The target is a circadian clock KaiB family protein from an Actinomycetota bacterium.

Target sequence: MNVGDEMATYSYRIYVVANRPSSRAALDNLRALCEASVPGDYELEVVDVLHQPDRAEVARIMVTPTVVKLAPLPRRRVIGDLSDRRLAAIALDLFGHEDEATRGGMR

Starting antibody Fv, with heavy (HC) and light (LC) chains each numbered sequentially: VH: QVQLVQSGAEVKKPGASVKVSCKASGYTIEYSSIHWVRQAPGQGLEWIGKIFPGTGSTHFNQKFEDRATLTVDRSTSTVYMELSSLRSEDTAVYYCAKQGNGAIGYWGQGTTVTVSS VL: DIQMTQSPSSLSASVGDRVTITCRTSGNINNNLAWYQQKPGKAPKLLIYNAAMLADAVPSRFSGSGSGTDYTLTISSLQPEDFATYYCQHLGRRSTTFGGGTKVEIK

The two are predicted to dock like this:
């Protein structure tokens, strides 16, 4: 039986233009989602696309803010400020501790 | 630019302790783990442990759990590794390294610790 | 703890050769595996993460493959600068393990 000790840390990267309200909102929302779902077991990297345009180009980032889940697999990508936290949690695989498999229909 | 700068080389006698610092810059230290890894002369990489500076949470290789301590000073963005009850087998280069991209992507320059009588 | 068995421990090869290094794990690590290159006197450098994802600025001659308990690093055409020691590594949530290393010597 698999135990949680072997699971990877959740790794996210957020591409932003610094000092924009939508960028701050996205980062704040991402931090809140991680703290609610995987406190102490996540990492965040912020990439300012104006300071590091090559990194955004390689990742094919067309719109900011954009959030990418880098680990564990599968990779996920979400555009926007993550204001709908429930939808963002599902899209970024941060919903799992509240939902047991198929039991979520009664909630 | 992510940068990890470690304190300088140390020479210690058996039974002493050593405390190595790792100053981080170029990112927000609270949201990424810092790992400590050592390498004895001619040997492979050996994981010591990690700290998540946002909460101070630590995890250790069982081999080092009784002798290693990891701490953080968030105001200076500096992580510390202390190894006690040193012996000659602890002679190694000690690295701090930042977790990122689902791996350990950014490494300090290393700190040589020599334990000899 | 996950055991990591890396093979071979050393090899000699000529410029232009295809080089394959393997890493076997004692349990399924779900592609949470990285490969590193280390030259004498230097810190390790990340090559591959998530088993197959090429890290930034790493030449395309490096590739990773595998799943479950069996993973491979391939150098498609060995170059003089590829003389180094290579390590696989499992990055778990609470612990991490390095393979024993493979020294690649250029003839």
């Amino acid at each position: 039986m698999n135990v949680g000790d072997e699971m990877a840390t959740y790794s996210y990267r957020i591409y932003v233009v610094a000092n924009r309200p939508s960028s701050r909102a996205a980062l704040d929302n991402l931090r809140a989602l991680c703290e609610a779902s995987v406190p102490g077991d996540y990492e965040l990297e912020v990439v300012d696309v104006l300071h590091q345009p090559d990194r955004a180009e390689v990742a094919r980032i067309m719109v900011t803010p954009t959030v990418v889940k880098l680990a564990p697999l599968p990779r996920r990508r979400v555009i926007g400020d993550l204001s709908d936290r429930r939808l963002a949690a599902i899209a970024l695989d941060l919903f799992g501790h509240e939902d047991e498999a198929t039991r979520g229909g009664m909630r | 630019q992510v940068q990890l700068v470690q304190s300088g080389a140390e020479v210690k006698k058996p039974g002493a302790s050593v405390k190595v610092s790792c100053k981080a810059s170029g990112y927000t230290i609270e949201y990424s783990s810092i790992h400590w890894v050592r390498q004895a002369p001619g040997q492979g990489l050996e994981w010591i442990g990690k700290i998540f500076p946002g909460t101070g949470s630590t995890h250790f290789n069982q081999k080092f759990e009784d002798r290693a301590t990891l701490t953080v000073d968030r105001s200076t963005s500096t992580v510390y590794m202390e190894l006690s009850s040193l012996r000659s087998e602890d002679t190694a280069v000690y690295y701090c390294a930042k977790q990122g991209n689902g791996a350990i992507g950014y490494w300090g320059q290393g700190t040589t610790v020599t334990v000899s009588s | 703890d996950i055991q990591m068995t890396q093979s071979p421990s050393s090899l000699s090869a000529s410029v232009g050769d295809r080089v394959t290094i393997t890493c076997r794990t004692s349990g399924n690590i779900n592609n949470n595996l990285a490969w590193y290159q280390q030259k004498p006197g230097k810190a390790p450098k990340l090559l591959i993460y998530n088993a197959a994802m090429l890290a930034d600025a790493v030449p395309s001659r490096f590739s990773g493959s595998g799943s479950g308990t069996d993973y491979t690093l391939t150098i498609s055409s060995l170059q003089p600068e590829d003389f180094a020691t290579y390590y696989c590594q499992h990055l778990g949530r609470r612990s991490t393990t390095f393979g024993g290393g493979t020294k690649v010597e250029i003839k």

All structures and binding effects here are computed rather than measured, and they may be mistaken.

## Round 1: HC S32I

What does HC S32I, in CDR-H1, do to the starting design?

Predicted affinity is essentially unchanged. Serine only grazes target E43 and L44, whereas isoleucine rests against L44 and E45. HC S33 gains hydrogen bonds to target E43, but HC F52 leaves target G40 and HC Q99 loses its bond to target T9. Gains and losses may cancel, and the start remains the incumbent.

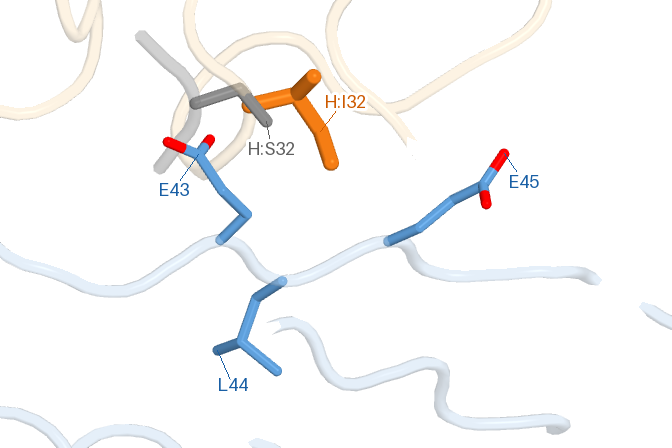
HC S32I near target E43, L44 and E45, with the old side chain gray, the new one orange and target residues blue. Only one of the repeated predictions is pictured each time, with dashes for its possible hydrogen bonds; the text goes by what most predictions agree on, which may be fewer bonds.

## Round 2: LC Y49D, R93W

How does framework LC Y49D fare alongside LC R93W in CDR-L3?

Predicted affinity falls sharply, and both are discarded. LC Y49 only brushed target L70 and R75, but LC R93 lay against target M7 and D41, pairing backbones with M7. The variant cannot be placed reliably. Tryptophan may suit that acidic neighborhood poorly, though either substitution could be responsible.

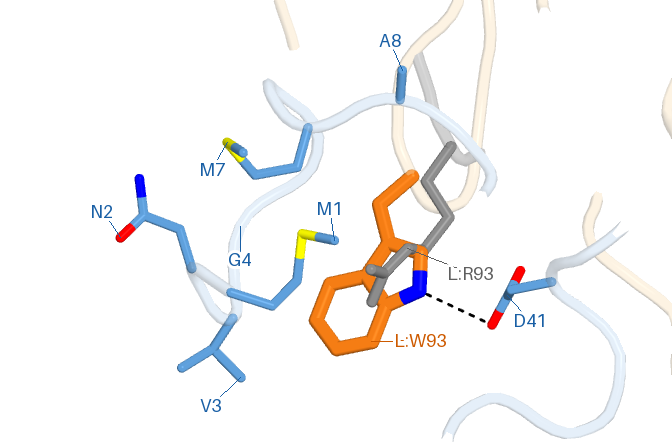
LC R93W near target M7, A8 and D41.

## Round 3: HC Y106M, LC R93H

What follows from HC Y106M in CDR-H3 together with LC R93H?

The pair is predicted to destabilize the complex and is dropped. HC Y106 had marginal contact with target E45 and R55. Histidine is shorter than arginine and mostly neutral, so it may replace LC R93 poorly beside target D41, but no dependable arrangement emerges to check this.

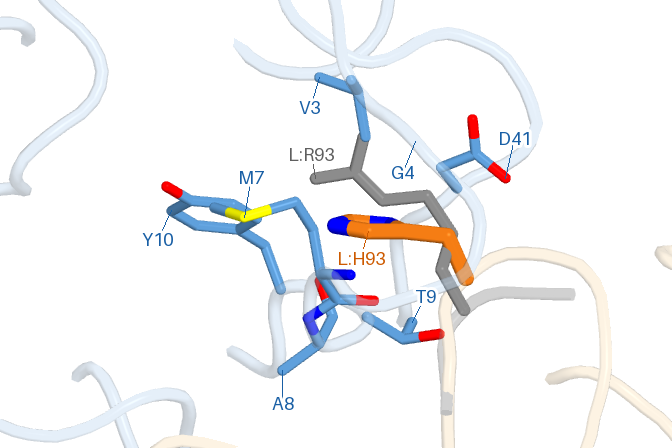
LC R93H near target M7, T9 and D41.

## Round 4: HC N101G

What happens when HC N101G removes a CDR-H3 side chain?

Predicted affinity rises, making this the incumbent. Asparagine hydrogen-bonded to target R13 and touched L70; glycine instead bonds through its backbone to target E45. LC D56 now forms a salt bridge with target R13, while LC Y49 and N50 meet target L70 and A71. Losing the side chain plausibly lets both chains settle closer.

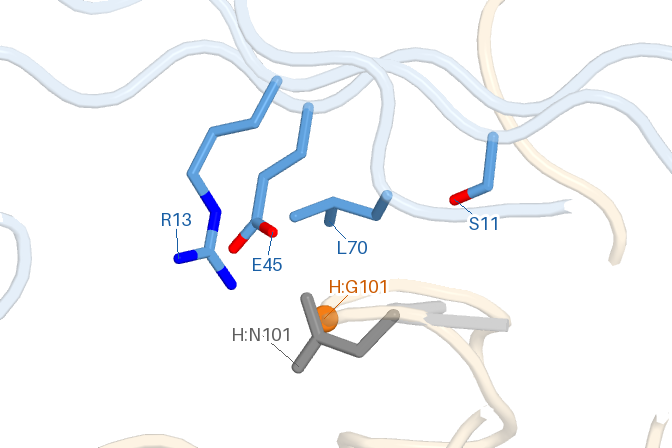
HC N101G near target R13, E45 and L70.

## Round 5: LC N32P, R93S

How does the incumbent respond to LC N32P in CDR-L1 plus LC R93S?

Predicted affinity falls, so neither stays. Proline gives up asparagine's contact with target A8. Serine preserves the backbone pairing with target M7 but cannot make the salt bridge that arginine had with D41. HC Y106 also loses a hydrogen bond to target E45, and the contacts with L70 and A71 disappear. Either substitution could drive these losses.

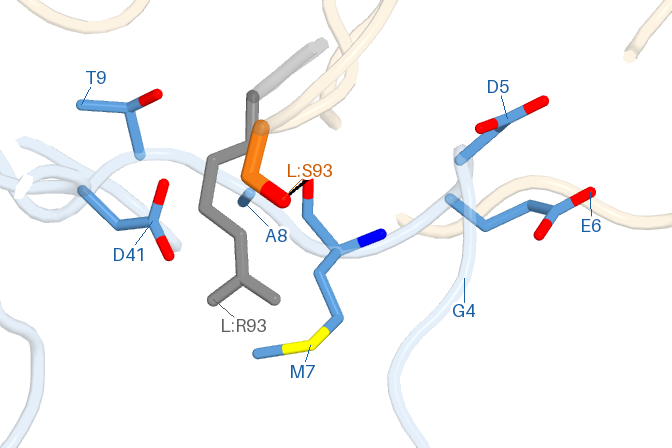
LC R93S near target M7, A8 and D41.

## Round 6: HC S33K, LC Y49L, M53W, R93F

What comes of combining HC S33K with LC Y49L, M53W and R93F?

The set is predicted to destabilize the complex severely and is rejected. HC S33 had hydrogen-bonded to target E43, LC Y49 and M53 had engaged target R75, and LC R93 had paired with target D41. Leucine and phenylalanine cannot reproduce polar side-chain bonds, but without a credible structure the cause stays open.

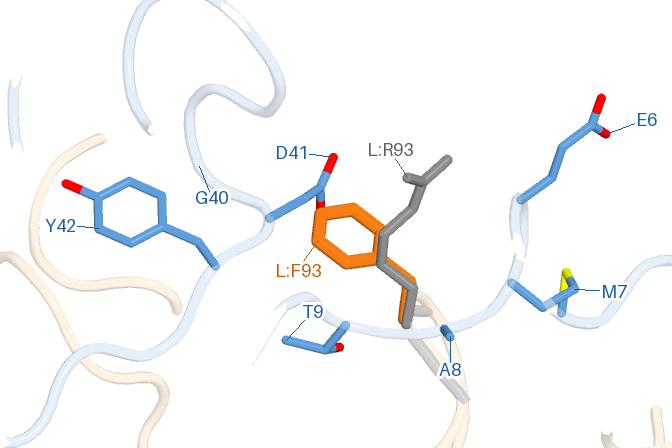
LC R93F overlaid on the earlier design's pose, near target M7, A8 and D41.

## Round 7: HC Y106N

What is the effect of HC Y106N alone?

Predicted affinity drops, and tyrosine stays. In the incumbent it lies against target E45 and hydrogen-bonds to both E45 and R55. Asparagine, though polar, appears too short to hold either. LC Y49 and N50 also lose target L70 and A71, suggesting that the ring helps support this arrangement.

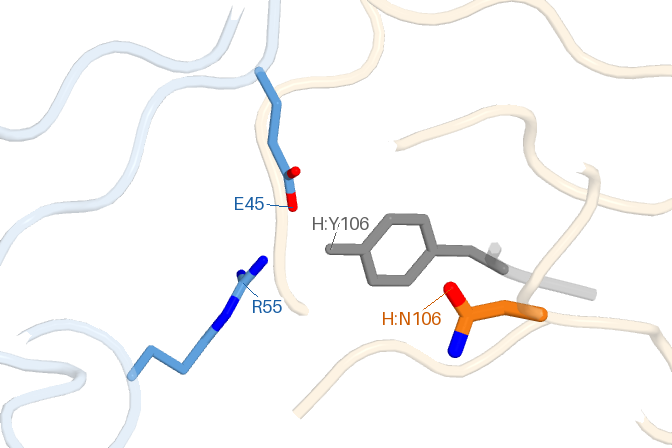
HC Y106N near target E45 and R55.

## Round 8: HC S32T, T55N, I104S, LC L91F

Where do HC S32T, T55N and I104S, spanning all three heavy-chain CDRs, lead with LC L91F?

Together they are predicted to stabilize the complex, and all enter the incumbent. HC N55 hydrogen-bonds to target E35, where threonine had no lasting partner. HC T32 trades serine's bond to the target L44 backbone for contact with E43. HC 104 and LC 91 make no persistent target contact before or after.

The antibody repositions: HC Q99 and the HC G101 backbone bond to target E43, and LC R94 meets target D41. HC Y106 loses its bond to target E45, and LC Y49 releases target L70 and R75. No single substitution can be credited.

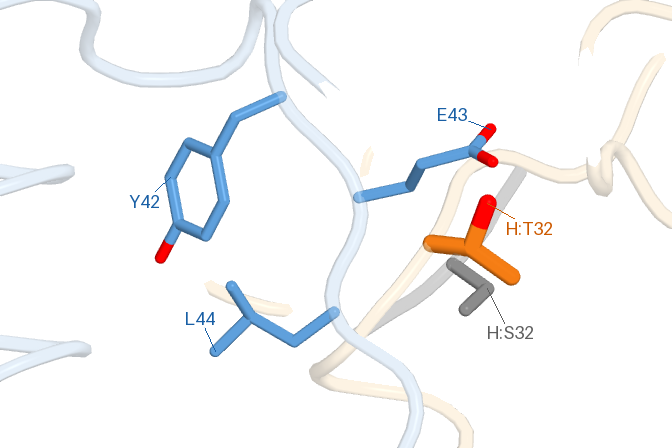
HC S32T near target Y42, E43 and L44.

## Round 9: HC G100Y, LC T96S

What do HC G100Y and LC T96S, one in each CDR3, bring?

Predicted affinity declines, and neither is kept. Glycine skimmed target E43; tyrosine, for all its bulk, only skims R13, E43 and E45. Neither residue at LC 96 holds the target. HC Q99 gains contact with target T9, but the HC N55 bond to target E35 and LC contacts with target Y10 and D41 are lost. The ring may disturb the fit.

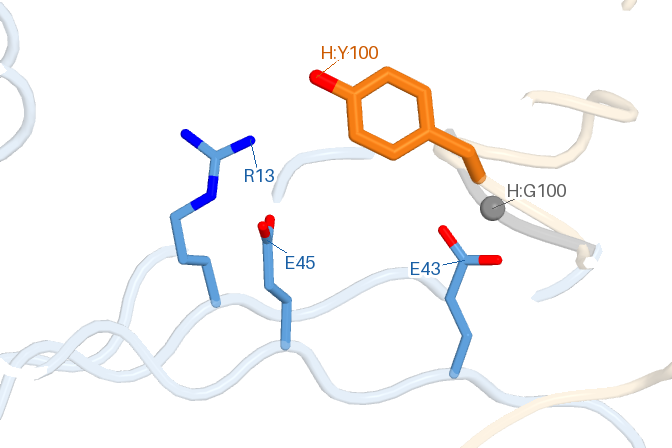
HC G100Y near target R13, E43 and E45.

## Round 10: HC F52V, N55W, G101Y, LC G92L

How do HC F52V, N55W and G101Y perform with LC G92L?

Predicted affinity falls steeply, leaving the incumbent in place. HC F52 had covered target G40 and Y42, HC N55 had bonded to target E35, and HC G101 to target E43. LC G92 was loosely near target M7 and T9. Shrinking one side chain while enlarging the others may spoil the fit, but the new structure is too uncertain to tell.

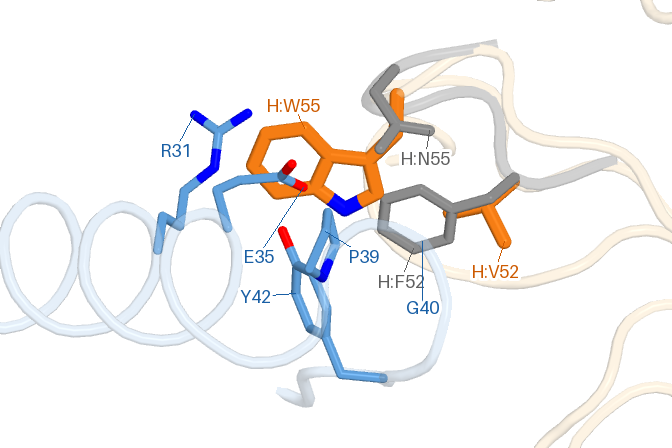
HC N55W and F52V overlaid on the earlier design's pose, near target E35, G40 and Y42.

## Round 11: HC Y31R, G102Y, LC H90S, G92R

What results from HC Y31R and G102Y with LC H90S and G92R?

They are predicted to destabilize the complex and are set aside. The antibody binds in another arrangement in the model. HC Y31 had nestled among target L27, R31, L44 and V46, pairing backbones with L44; arginine ends up beside the like-charged target R85. HC Y102 reaches target R24, L27 and D28, whereas glycine grazed E43. Neither new LC residue engages the target. Losing the HC Y31 anchor is a plausible, untested cause.

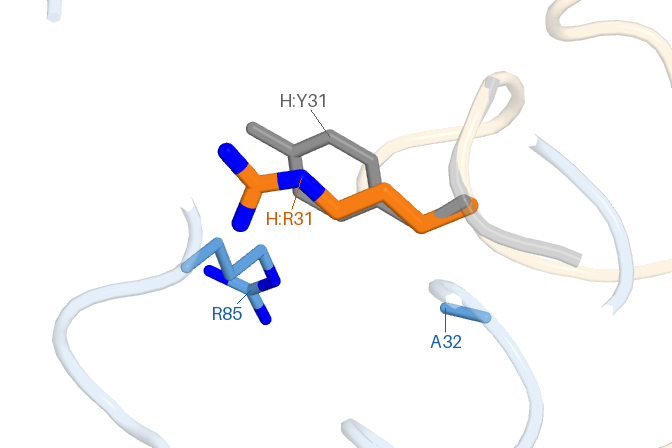
HC Y31R, with the old binder overlaid on the new pose, near target A32 and R85.

## Round 12: HC T32S, S33N, G101K, LC R94K

What about HC T32S, S33N and G101K together with LC R94K?

Predicted affinity plunges, and none is retained. HC T32 and G101 had met target E43, HC S33 had brushed target G40, and LC R94 had formed a salt bridge with target D41. Lysine at HC 101 could complement the glutamate yet may lack room. No trustworthy placement is available to separate the effects.

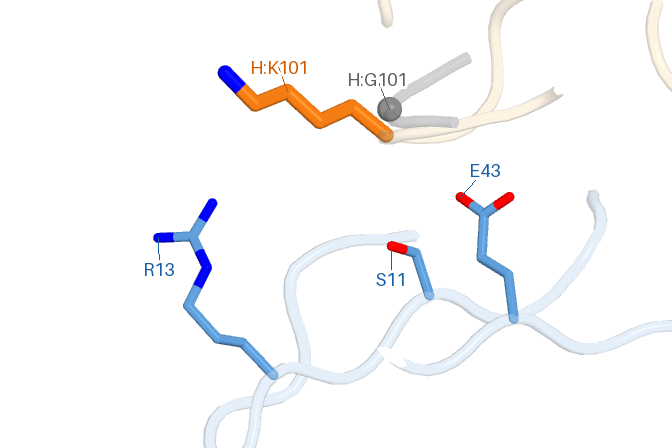
HC G101K near target S11, R13 and E43.

## Round 13: HC F52V, LC R93Y

How does HC F52V fare when paired with LC R93Y?

The pair is predicted to destabilize the complex greatly and is discarded. HC F52 had covered target G40 and Y42, while LC R93 ran along target M7, T9, Y10 and D41 and bonded to the A8 backbone. The new contacts are uncertain, but valine offers less surface and tyrosine lacks arginine's charge and flexibility.

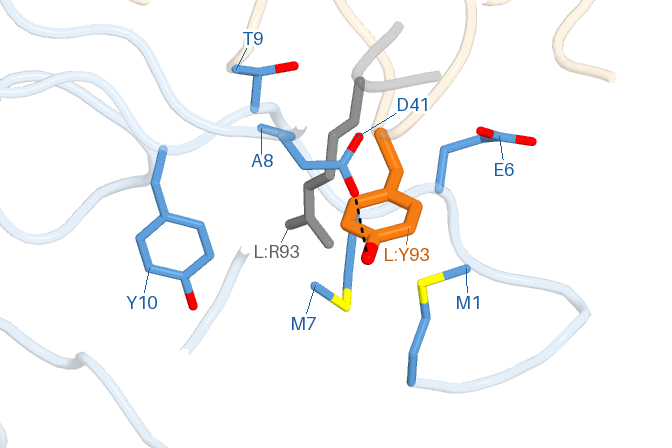
LC R93Y near target M7, A8, Y10 and D41.

## Round 14: HC F52R

What does HC F52R, in CDR-H2, do by itself?

Predicted affinity falls sharply, so phenylalanine remains. The variant has no convincing bound position. A flat, nonpolar ring probably suits the exposed backbone of target G40 and neighboring Y42 better than a flexible, charged chain. This also fits the results for both HC F52V variants.

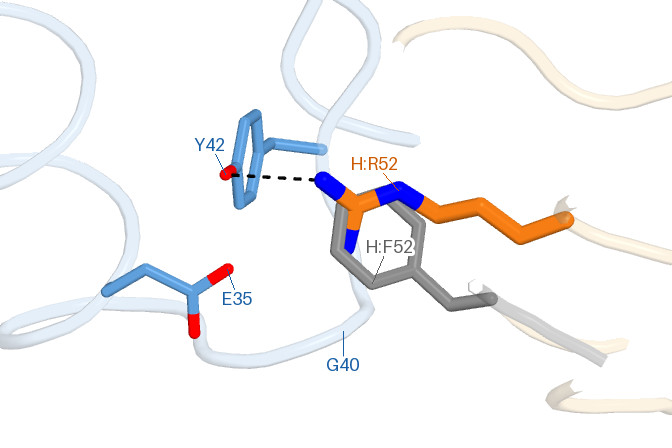
HC F52R near target E35, G40 and Y42.

## Round 15: HC S57K, G102S

What changes with HC S57K in CDR-H2 and HC G102S in CDR-H3?

Predicted affinity rises, and both join the incumbent. HC S57 scarcely reached target G40; lysine lies across it, hydrogen-bonds to the P39 backbone and forms a salt bridge with D41. HC H59 also bonds to target D41, while LC R94 loses some contact there. HC S102, much like glycine, only grazes the target, at T9 and E43. Lysine seems the likelier contributor, although it is not tested alone.

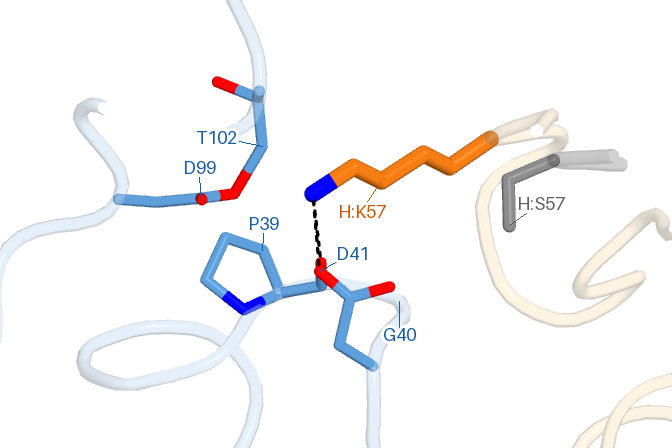
HC S57K near target P39, G40 and D41.

## Round 16: LC N30H, M53F

How do LC N30H in CDR-L1 and LC M53F in CDR-L2 affect the incumbent?

They are predicted to destabilize the complex and are dropped. Asparagine touched target G4 and hydrogen-bonded to D5; histidine meets M7 instead. Phenylalanine reaches target R75, where methionine had no stable contact. The antibody moves, and LC R94 pairs with target D5. These gains apparently fail to offset the disturbance.

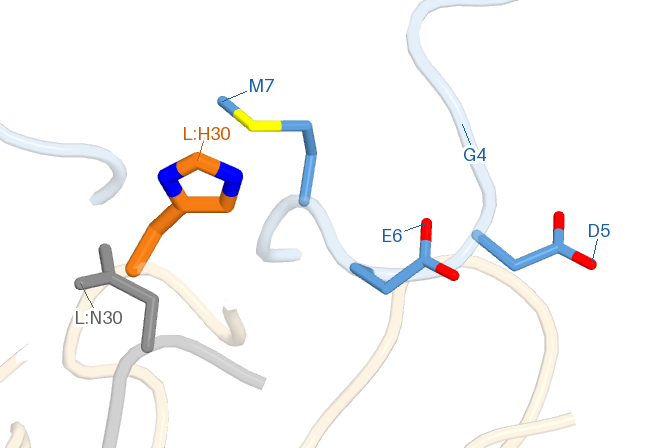
LC N30H near target G4, D5 and M7.

## Round 17: HC A103E, LC M53F

What happens when LC M53F accompanies HC A103E in CDR-H3?

Predicted affinity falls heavily, and neither is adopted. Both positions previously lacked a firm contact; now glutamate forms a salt bridge with target R13 and phenylalanine meets target R75. As the antibody slides, HC S33 bonds to target E43 and LC N31 touches target L73. However, HC N55 releases target E35, and HC Q99 and G101 release target E43. The new contacts seem to cost more valuable ones.

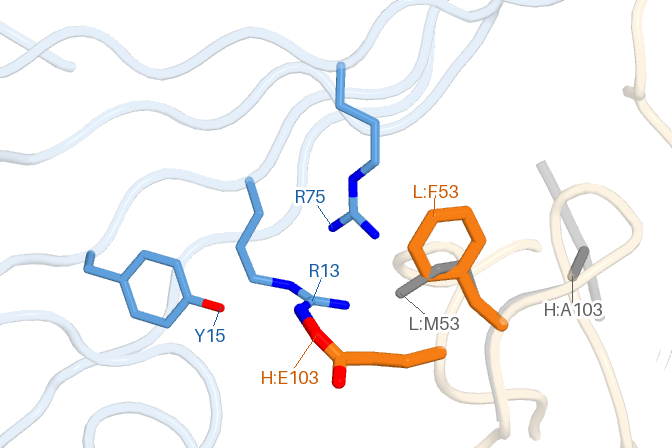
HC A103E and LC M53F, with the old binder overlaid on the new pose, near target R13, Y15 and R75.

## What the target wants

The best design is the round 15 incumbent, carrying HC S32T, T55N, S57K, N101G, G102S and I104S with LC L91F. Its predicted affinity is far above the start's, and its modelled interface is moderately certain.

Final sequence: VH: QVQLVQSGAEVKKPGASVKVSCKASGYTIEYTSIHWVRQAPGQGLEWIGKIFPGNGKTHFNQKFEDRATLTVDRSTSTVYMELSSLRSEDTAVYYCAKQGGSASGYWGQGTTVTVSS VL: DIQMTQSPSSLSASVGDRVTITCRTSGNINNNLAWYQQKPGKAPKLLIYNAAMLADAVPSRFSGSGSGTDYTLTISSLQPEDFATYYCQHFGRRSTTFGGGTKVEIK

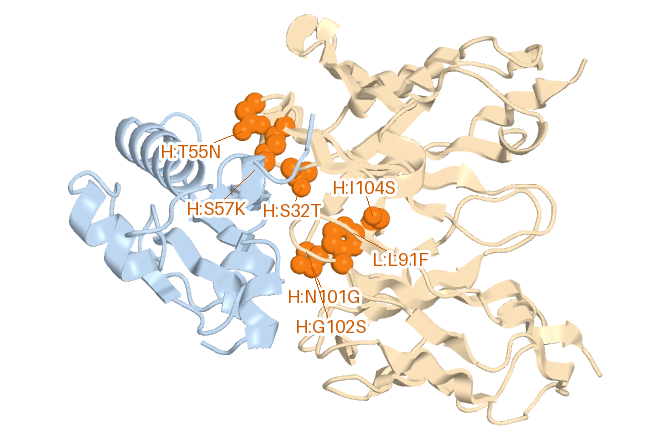
The final complex, with the target pale blue, the binder pale orange and side chains that differ from the start as orange spheres.

The predictions favor aromatic rings at HC Y31, against target L27, R31, L44 and V46, and at HC F52, over target G40 and Y42. They favor hydrogen-bond donors and positive charges facing the target's acidic residues: HC N55 for E35, HC K57 and H59 with LC R94 for D41, HC Q99 and the backbone of a compact HC G101 for E43, and LC N30 for D5. LC R93 follows the target from E6 to Y10, with LC N32 beside target A8. Every variant replacing LC R93 fares worse, though each carries other substitutions.

The predictions argue against arginine at HC 52 and asparagine at HC 106. More tentatively, they disfavor bulk at HC 100 to 102, and reaching for target R13 or R75 at the expense of the bonds to E35 and E43.